# Binder recognition of an Mce associated membrane protein

The target is an Mce associated membrane protein from Actinomycetes, possibly a single domain of it. Its binding site spans helices and strands, with nonpolar side chains lying among polar and charged ones.

Target sequence: MKLAGQQAQQAAIAYAQVLTSIDSNNVDQNFRQVLDGATGEFKDMYTQSSVQLRQLLIDNKASAHGVVVDSAVASETVNKVVVLVFVDQTVTNMAVPDPRIDRSRIKMTMEKVDGRWLASKVQLL

Starting minibinder, 63 residues: MTPYEKFLAELKARVEFARILAAGDERAEQLEFIIQQYAFWYGVEDGDIEELFRELREFGREQ

Structure prediction before any mutation:
Amino acid sequence: MKLAGQQAQQAAIAYAQVLTSIDSNNVDQNFRQVLDGATGEFKDMYTQSSVQLRQLLIDNKASAHGVVVDSAVASETVNKVVVLVFVDQTVTNMAVPDPRIDRSRIKMTMEKVDGRWLASKVQLL
Amino acid sequence: MTPYEKFLAELKARVEFARILAAGDERAEQLEFIIQQYAFWYGVEDGDIEELFRELREFGREQ
């Protein structure tokens, strides 16, 4: 059980960086990477919410790089681990001349599906 | 309509659509995460993001 929590926490950290990073030249690849790490409710919601927004980001030439600055396991079972993740992301785009740092506090529900830890819920705190 | 205004209008459309689909605080929090990420990437003003979140949470309580 403790080993499962560490594995899920590492997966949550890696996935949080996917969720908070984007290259406007590869927005479709980013979309596929987000969906590959998702399952259940979050996968459905991300699919439905992002379709029209992706094209507008291409036009804006946005770039972001997310770094997890801290995380903690909030609860765990053998197949389900809730991880709190704190992310700093540096954002640039053509509309904003200076890079800025945006911060997110995220509660991630990680579920083990066919040997992989996938995010079934990603909640803004 | 400026590109900024068009992007903000699309975000508002996502909130309005979610009023039909999002029941419960956990679904609202997940949609808020998604909206926040796209808003950060586009450069949406913090005040406009806060207004979108206020509208989304009002929907959840009124259902």
């Amino acid at each position: 059980m403790k080993l499962a929590g560490q594995q899920a926490q590492q997966a949550a950290i890696a996935y949080a960086q996917v969720l908070t990073s984007i290259d406007s030249n590869n927005v479709d690849q980013n979309f596929r990477q987000v969906l590959d790490g998702a399952t259940g409710e979050f996968k459905d919601m991300y699919t439905q919410s992002s379709v029209q927004l992706r094209q507008l980001l291409i036009d804006n030439k946005a770039s972001a790089h997310g770094v997890v600055v801290d995380s903690a396991v909030a609860s765990e079972t053998v197949n389900k681990v809730v991880v709190l993740v704190f992310v700093d992301q540096t954002v640039t785009n053509m509309a904003v001349p200076d890079p800025r740092i945006d911060r997110s506090r995220i509660k991630m529900t990680m579920e083990k599906v066919d040997g992989r830890w996938l995010a079934s819920k990603v909640q803004l705190l | 309509m400026t590109p900024y205004e068009k992007f903000l209008a699309e975000l508002k459309a996502r909130v309005e659509f979610a009023r039909i689909l999002a029941a419960g605080d956990e679904r609202a929090e997940q949609l808020e995460f998604i909206i926040q990420q796209y808003a950060f990437w586009y450069g949406v003003e913090d005040g406009d993001i806060e207004e979108l979140f206020r509208e989304l949470r009002e929907f959840g309580r009124e259902q």

The target's helices contribute L19, F42, M45, Y46, L53 and L57, while its strands supply Q89, R100, D102 and the stretch from K121 to L124. The binder meets this surface mainly through its third helix, supported by its first.

Every structure and binding outcome here is computed; none comes from measurement. Each mutant is made from, and compared with, the best binder so far, called the baseline.

## 1. R27A, Y42V and I49R

Together, R27A, Y42V and I49R are expected to enhance affinity greatly. In the binder's third helix, A27 gives up a salt bridge to target E41, and V42 rests against target L56 and N60, without tyrosine's L57 contact or backbone hydrogen bonds. In the fourth, R49 forms a new salt bridge with target D102. No single edit can be credited, and all three enter the baseline.

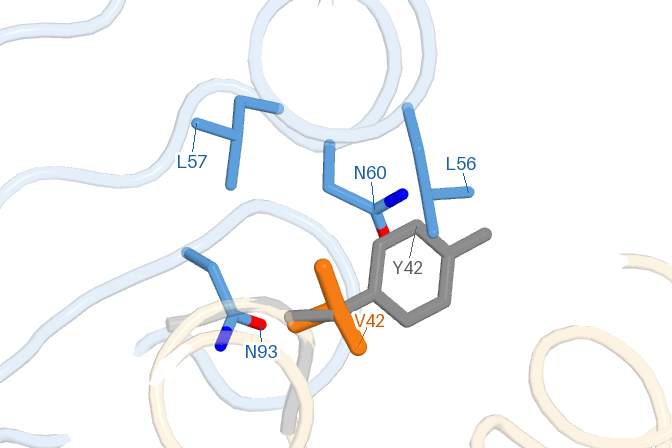
Y42V beside target L56, L57, N60 and N93, with the old side chain gray, the new one orange and target residues blue. Dashes in these pictures mark polar contacts in a single prediction; some don't hold up in repeat predictions, and the text doesn't count them.

## 2. F40L and D46I

The pair F40L and D46I is predicted to be tolerated, with little net change. Binder L40 keeps phenylalanine's contacts with target V91 and D102 but loses Q89 and R100. D46I removes a negative charge near target D102, so relief of repulsion may offset poorer packing. The baseline stands.

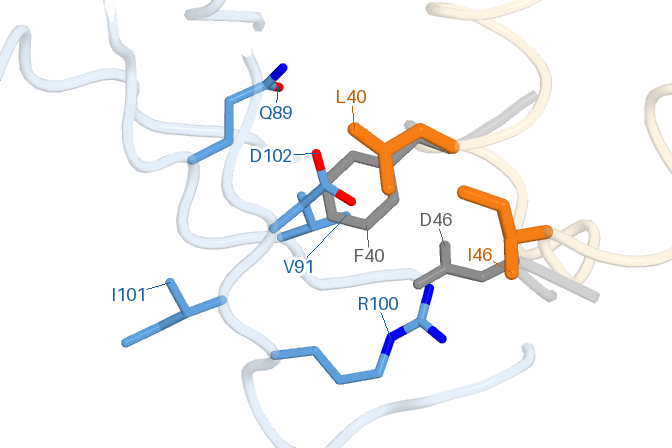
F40L and D46I with target Q89, V91, R100 and D102.

## 3. L11D, R14V and F40V

Combining L11D, R14V and F40V is expected to reduce affinity. Binder D11 loses a faint contact with target L53, and V14 lacks arginine's hydrogen bond to the backbone of target Q52. The short V40 reaches only target D102. Every edited position thus sheds contacts, and the mutant is set aside.

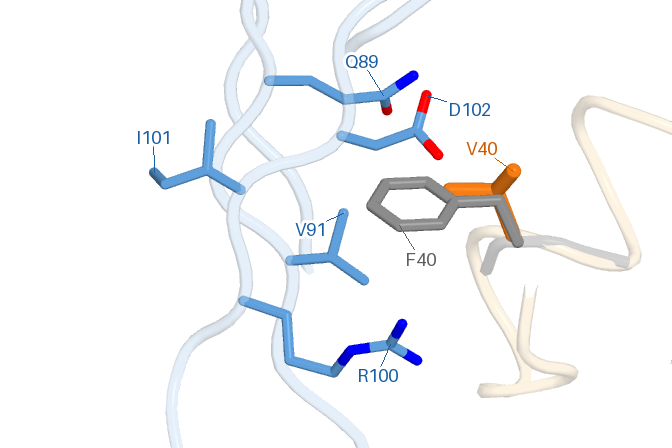
F40V with target Q89, V91, R100 and D102.

## 4. E29R, L31F and Q37N

E29R, L31F and Q37N, all in the third helix, are predicted to be damaging as a group. Binder R29 loses the hydrogen bond to target Q123, while the new ring at position 31 still meets target M45. Binder N37, a methylene shorter than glutamine, retains the bond to target Q89 but not the contact with T20. Either loss could matter, and the baseline is unchanged.

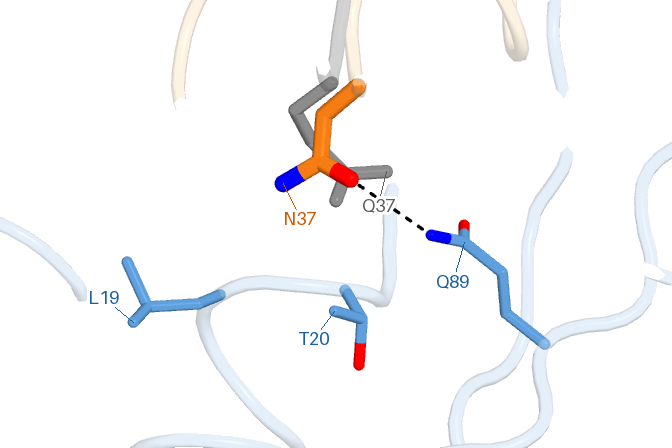
Q37N near target L19, T20 and Q89.

## 5. Q37V and Y38K

With Q37V and Y38K, affinity is expected to be sharply reduced. The binder can no longer be placed reliably, so the explanation rests on the old contacts. Valine cannot reproduce glutamine's hydrogen bond to target Q89, and lysine would put a charge where tyrosine lies against target Y46, L53 and L57. Neither edit is kept.

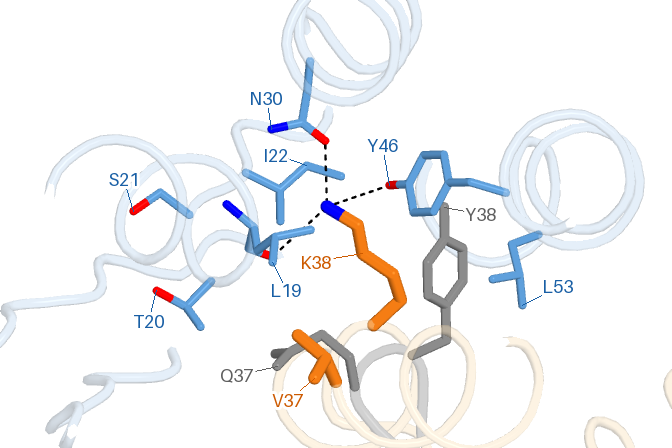
Y38K and Q37V with target L19, T20, I22, Y46 and L53.

## 6. F40L

On its own, F40L is predicted to be severely damaging. Binder F40 spreads over target Q89, V91, R100 and D102, whereas leucine here touches only D102. Binder R14 and F17 also lose packing on the target's helical side. Mutant 2 differs only by D46I, which therefore appears to compensate in this background. The baseline retains phenylalanine.

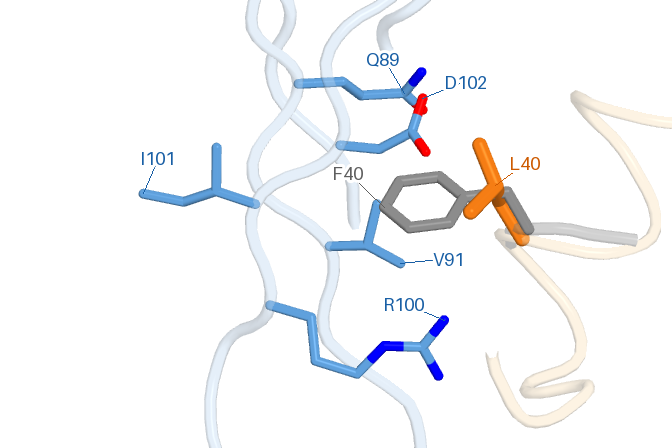
F40L alongside target Q89, V91, R100 and D102.

## 7. E26P and Q36W

E26P with Q36W is expected to leave affinity about the same. Proline removes a salt bridge to target K121 but also a like charge near target E41, effects that may cancel. Tryptophan lies against target L124 as glutamine does, finding no new partner despite its size. The edits are not adopted.

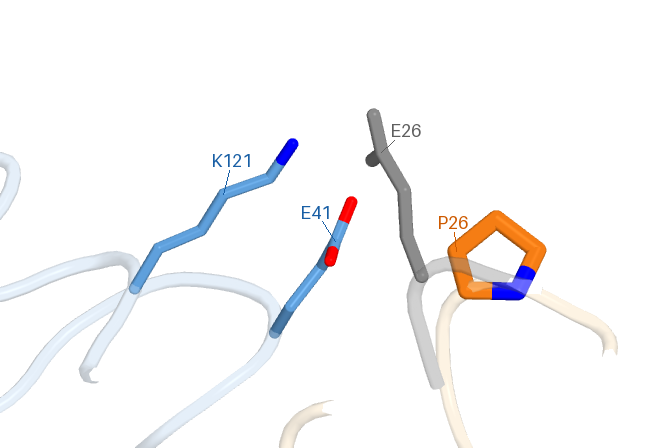
E26P with target E41 and K121.

## 8. L31V, F33M and G43H

The combination of L31V, F33M and G43H is predicted to be highly damaging, and no dependable bound arrangement emerges. In the baseline, which stays, L31 touches target M45, F33 nestles among target L19, F42, I106, V122 and L124, and the backbone of loop residue G43 hydrogen-bonds to target R100. Poorer nonpolar filling or the loss of glycine's conformational freedom could be responsible.

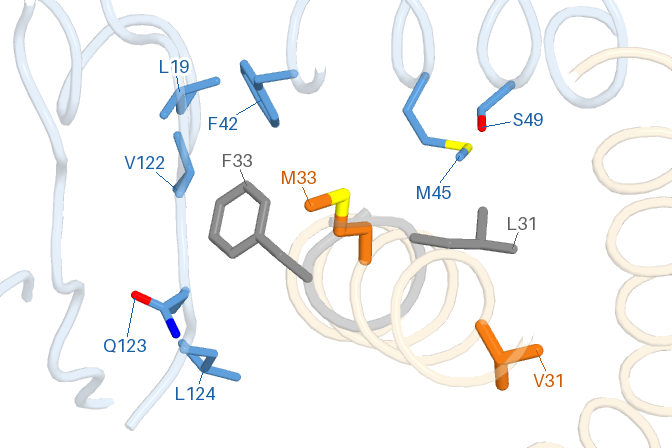
F33M and L31V laid onto the earlier design's pose, with target L19, F42, M45, V122 and L124.

## 9. F17N and I34L

Pairing F17N with I34L is expected to reduce affinity substantially. In the binder's second helix, N17 exchanges aromatic packing across target S49, Q52 and L53 for a hydrogen bond to Q52. Binder L34 stays against target F42, M45 and Y46 but loses S49. Hydrogen bonds from binder R14 and Y38 also vanish, suggesting a wider disturbance. Both edits are dropped.

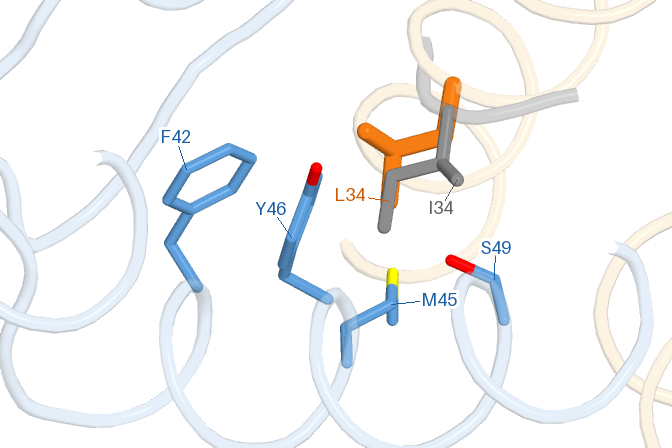
I34L among target F42, M45, Y46 and S49.

## 10. Y38F

The single edit Y38F is predicted to be advantageous. Removing the hydroxyl ends the hydrogen bond to target Y46, yet the ring keeps target L53 and L57 and now meets target F31. These nonpolar surroundings probably suit phenylalanine because a hydrogen bond does not always repay the cost of taking a hydroxyl out of water. Y38F joins the baseline.

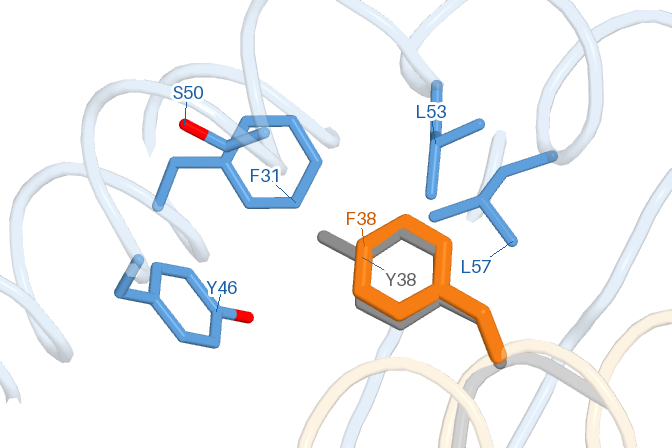
Y38F with target F31, Y46, S50, L53 and L57.

## 11. F33M, I34L and F40K

Reduced affinity is expected from F33M, I34L and F40K. Binder M33 no longer reaches target L19 or I106, and binder L34 loses target F42 and S49. Lysine gains a salt bridge to target D102 and a hydrogen bond to S104 while leaving Q89 and V91. The polar gains apparently fail to cover the lost packing, and the mutant is discarded.

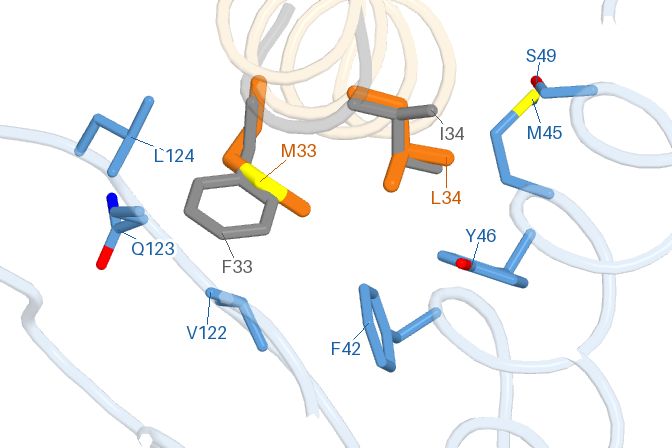
F33M and I34L with target F42, M45, Y46, S49, V122 and L124.

## 12. F33W and V42Y

F33W and V42Y together are predicted to be strongly damaging. Tryptophan keeps phenylalanine's partners and adds target Q123, while tyrosine regains target L57 and backbone hydrogen bonds to N60 and N93. These gains do not explain the result. Binder R14 and F17 lose contacts around target Q48 to Q52, so the extra bulk may shift the binder. The baseline holds.

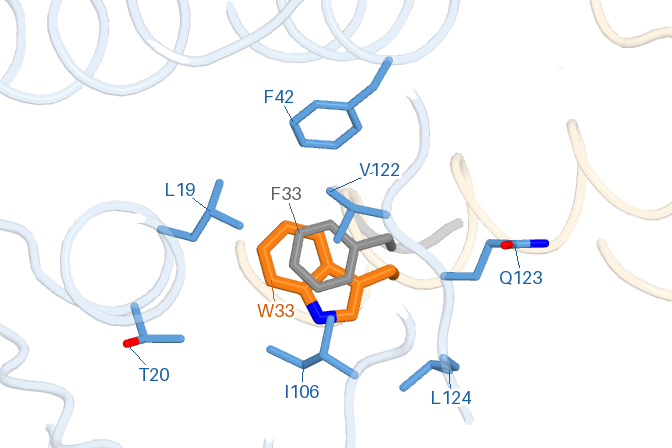
F33W among target L19, F42, I106, V122, Q123 and L124.

## 13. F40R and V42Y

A large reduction in affinity is expected for F40R with V42Y. Arginine, like lysine, engages target D102 and S104 at the expense of Q89 and V91. Tyrosine again reaches target L57, and binder R14 again loses its bond to target Q52. The recurrence casts suspicion on V42Y without isolating it. Neither edit goes forward.

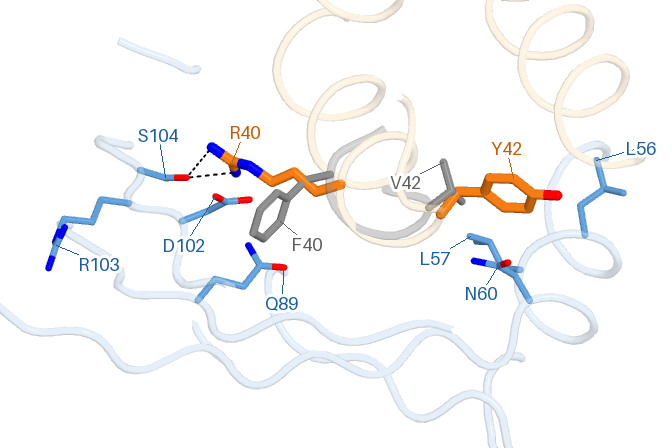
F40R and V42Y with target L56, L57, N60, Q89, D102 and S104.

## 14. L31M and F40L

L31M and F40L are jointly expected to enhance affinity. Binder M31 preserves the contact with target M45, and neighboring binder Q30 gains a hydrogen bond to target E41. Unlike in mutant 6, L40 holds target Q89 and V91 as well as D102. Leucine's fit seems to depend on context, perhaps on L31M or the inherited Y38F. Both new edits enter the baseline.

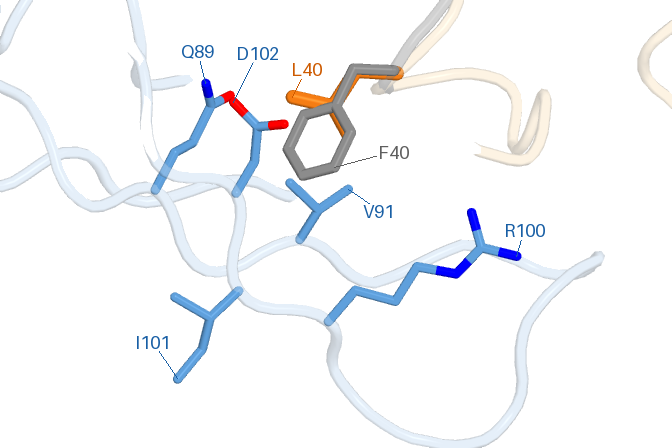
F40L shown with target Q89, V91, R100 and D102.

## 15. V44L

The loop edit V44L is predicted to be damaging. Valine has no persistent partner on the target, and leucine merely grazes target R100. Binder Q30 loses its contact with target F42, but other contacts appear, leaving no clear explanation. Valine stays.

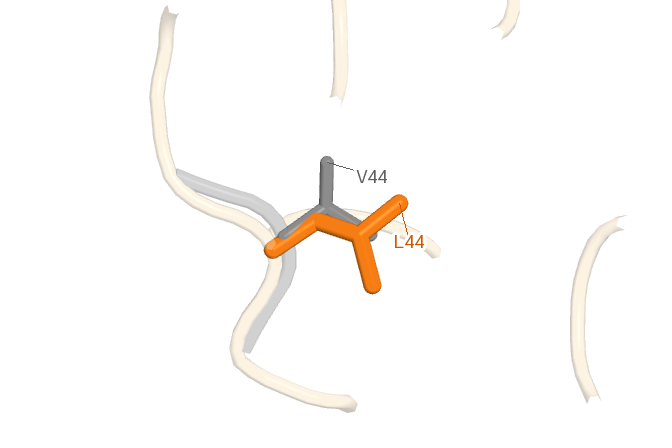
V44L, with no target residue near enough to be drawn.

## 16. A13K

A13K is predicted to be tolerated, without evident benefit. Neither side chain at this first-helix position makes lasting contact with the target, which fits the outcome, although a salt bridge between binder E45 and target R100 disappears. The baseline keeps alanine.

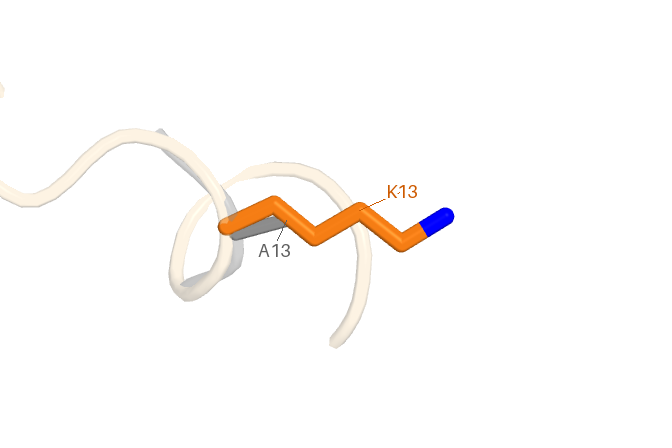
A13K, with no target residue close enough to appear.

## 17. R14V and W41L

Making R14V and W41L together is expected to reduce affinity. Valine still touches target Q52 but loses arginine's hydrogen bonds to it. Leucine stays against target I22, L57 and A64 and adds A62 and S63, yet forfeits the T20 contact and the hydrogen bond to Q89. Lost polar bonding at either position is a plausible cause. Both edits are left behind.

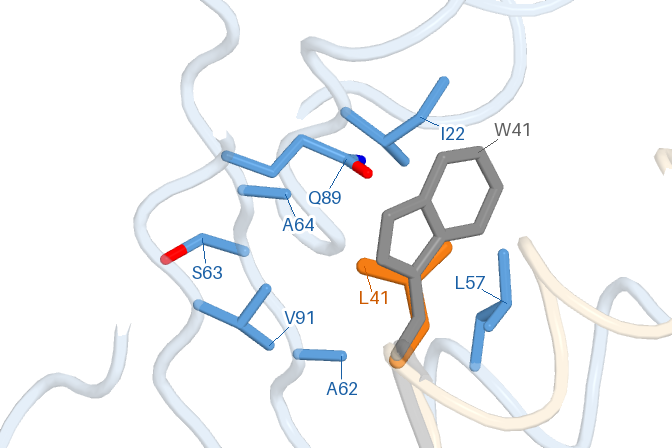
W41L with target I22, L57, A62, S63, A64 and Q89.

## 18. A27E

Little change in affinity is expected from A27E. Glutamate packs against target E41 and M45, which alanine only brushes, but also brings its negative charge close to E41. Added contact and repulsion may balance, and the edit is not retained.

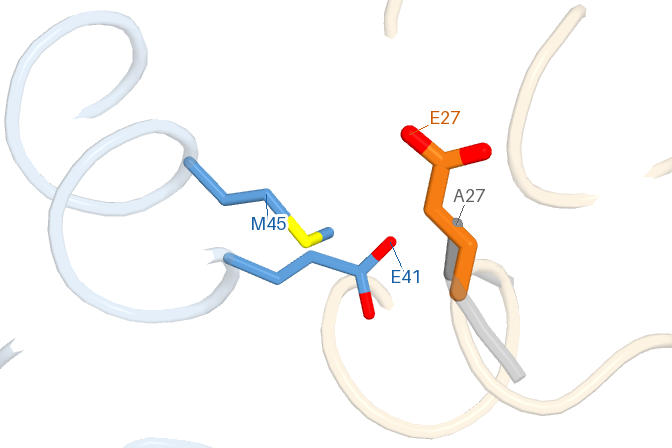
A27E beside target E41 and M45.

## The resulting design

The best design overall is mutant 14, carrying R27A, L31M, Y38F, F40L, Y42V and I49R. Its interface is modelled with confidence, and its predicted affinity is greatly enhanced over the start.

Final sequence: MTPYEKFLAELKARVEFARILAAGDEAAEQMEFIIQQFALWVGVEDGDREELFRELREFGREQ

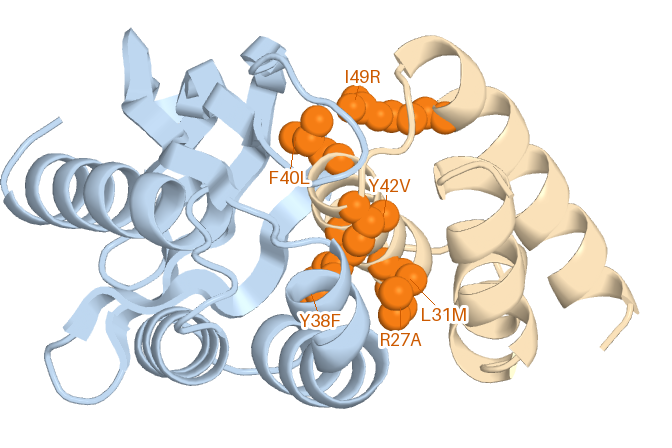
The whole final complex, with the target pale blue, the binder pale orange and side chains that differ from the start as orange spheres.

## What the target asks of a binder

The predictions favor a third helix with a closely fitted nonpolar face. Binder F33 sits among target L19, F42, I106, V122 and L124, while binder M31 and I34 cover target M45 and its surroundings. Binder position 38 prefers phenylalanine to tyrosine, the only improvement on a baseline traced to a single edit. Position 40 is best served by a hydrophobic side chain reaching target Q89 and V91, which leucine manages only in some contexts, and designs with valine at 42 fare better than those with tyrosine.

Around this face, the favored designs keep binder Q37, the packing of binder F17, and hydrogen bonds from binder W41 to target Q89 and binder R14 to target Q52. They also pair binder R49 with target D102. The evidence for these comes from combined edits.

The predictions argue against replacing binder F33 or I34, putting positive charge at 38 or 40, and enlarging V42 or V44, though of these only V44L is tested alone. Extra hydrogen bonds or salt bridges are not expected to help when they come at the cost of nonpolar fit.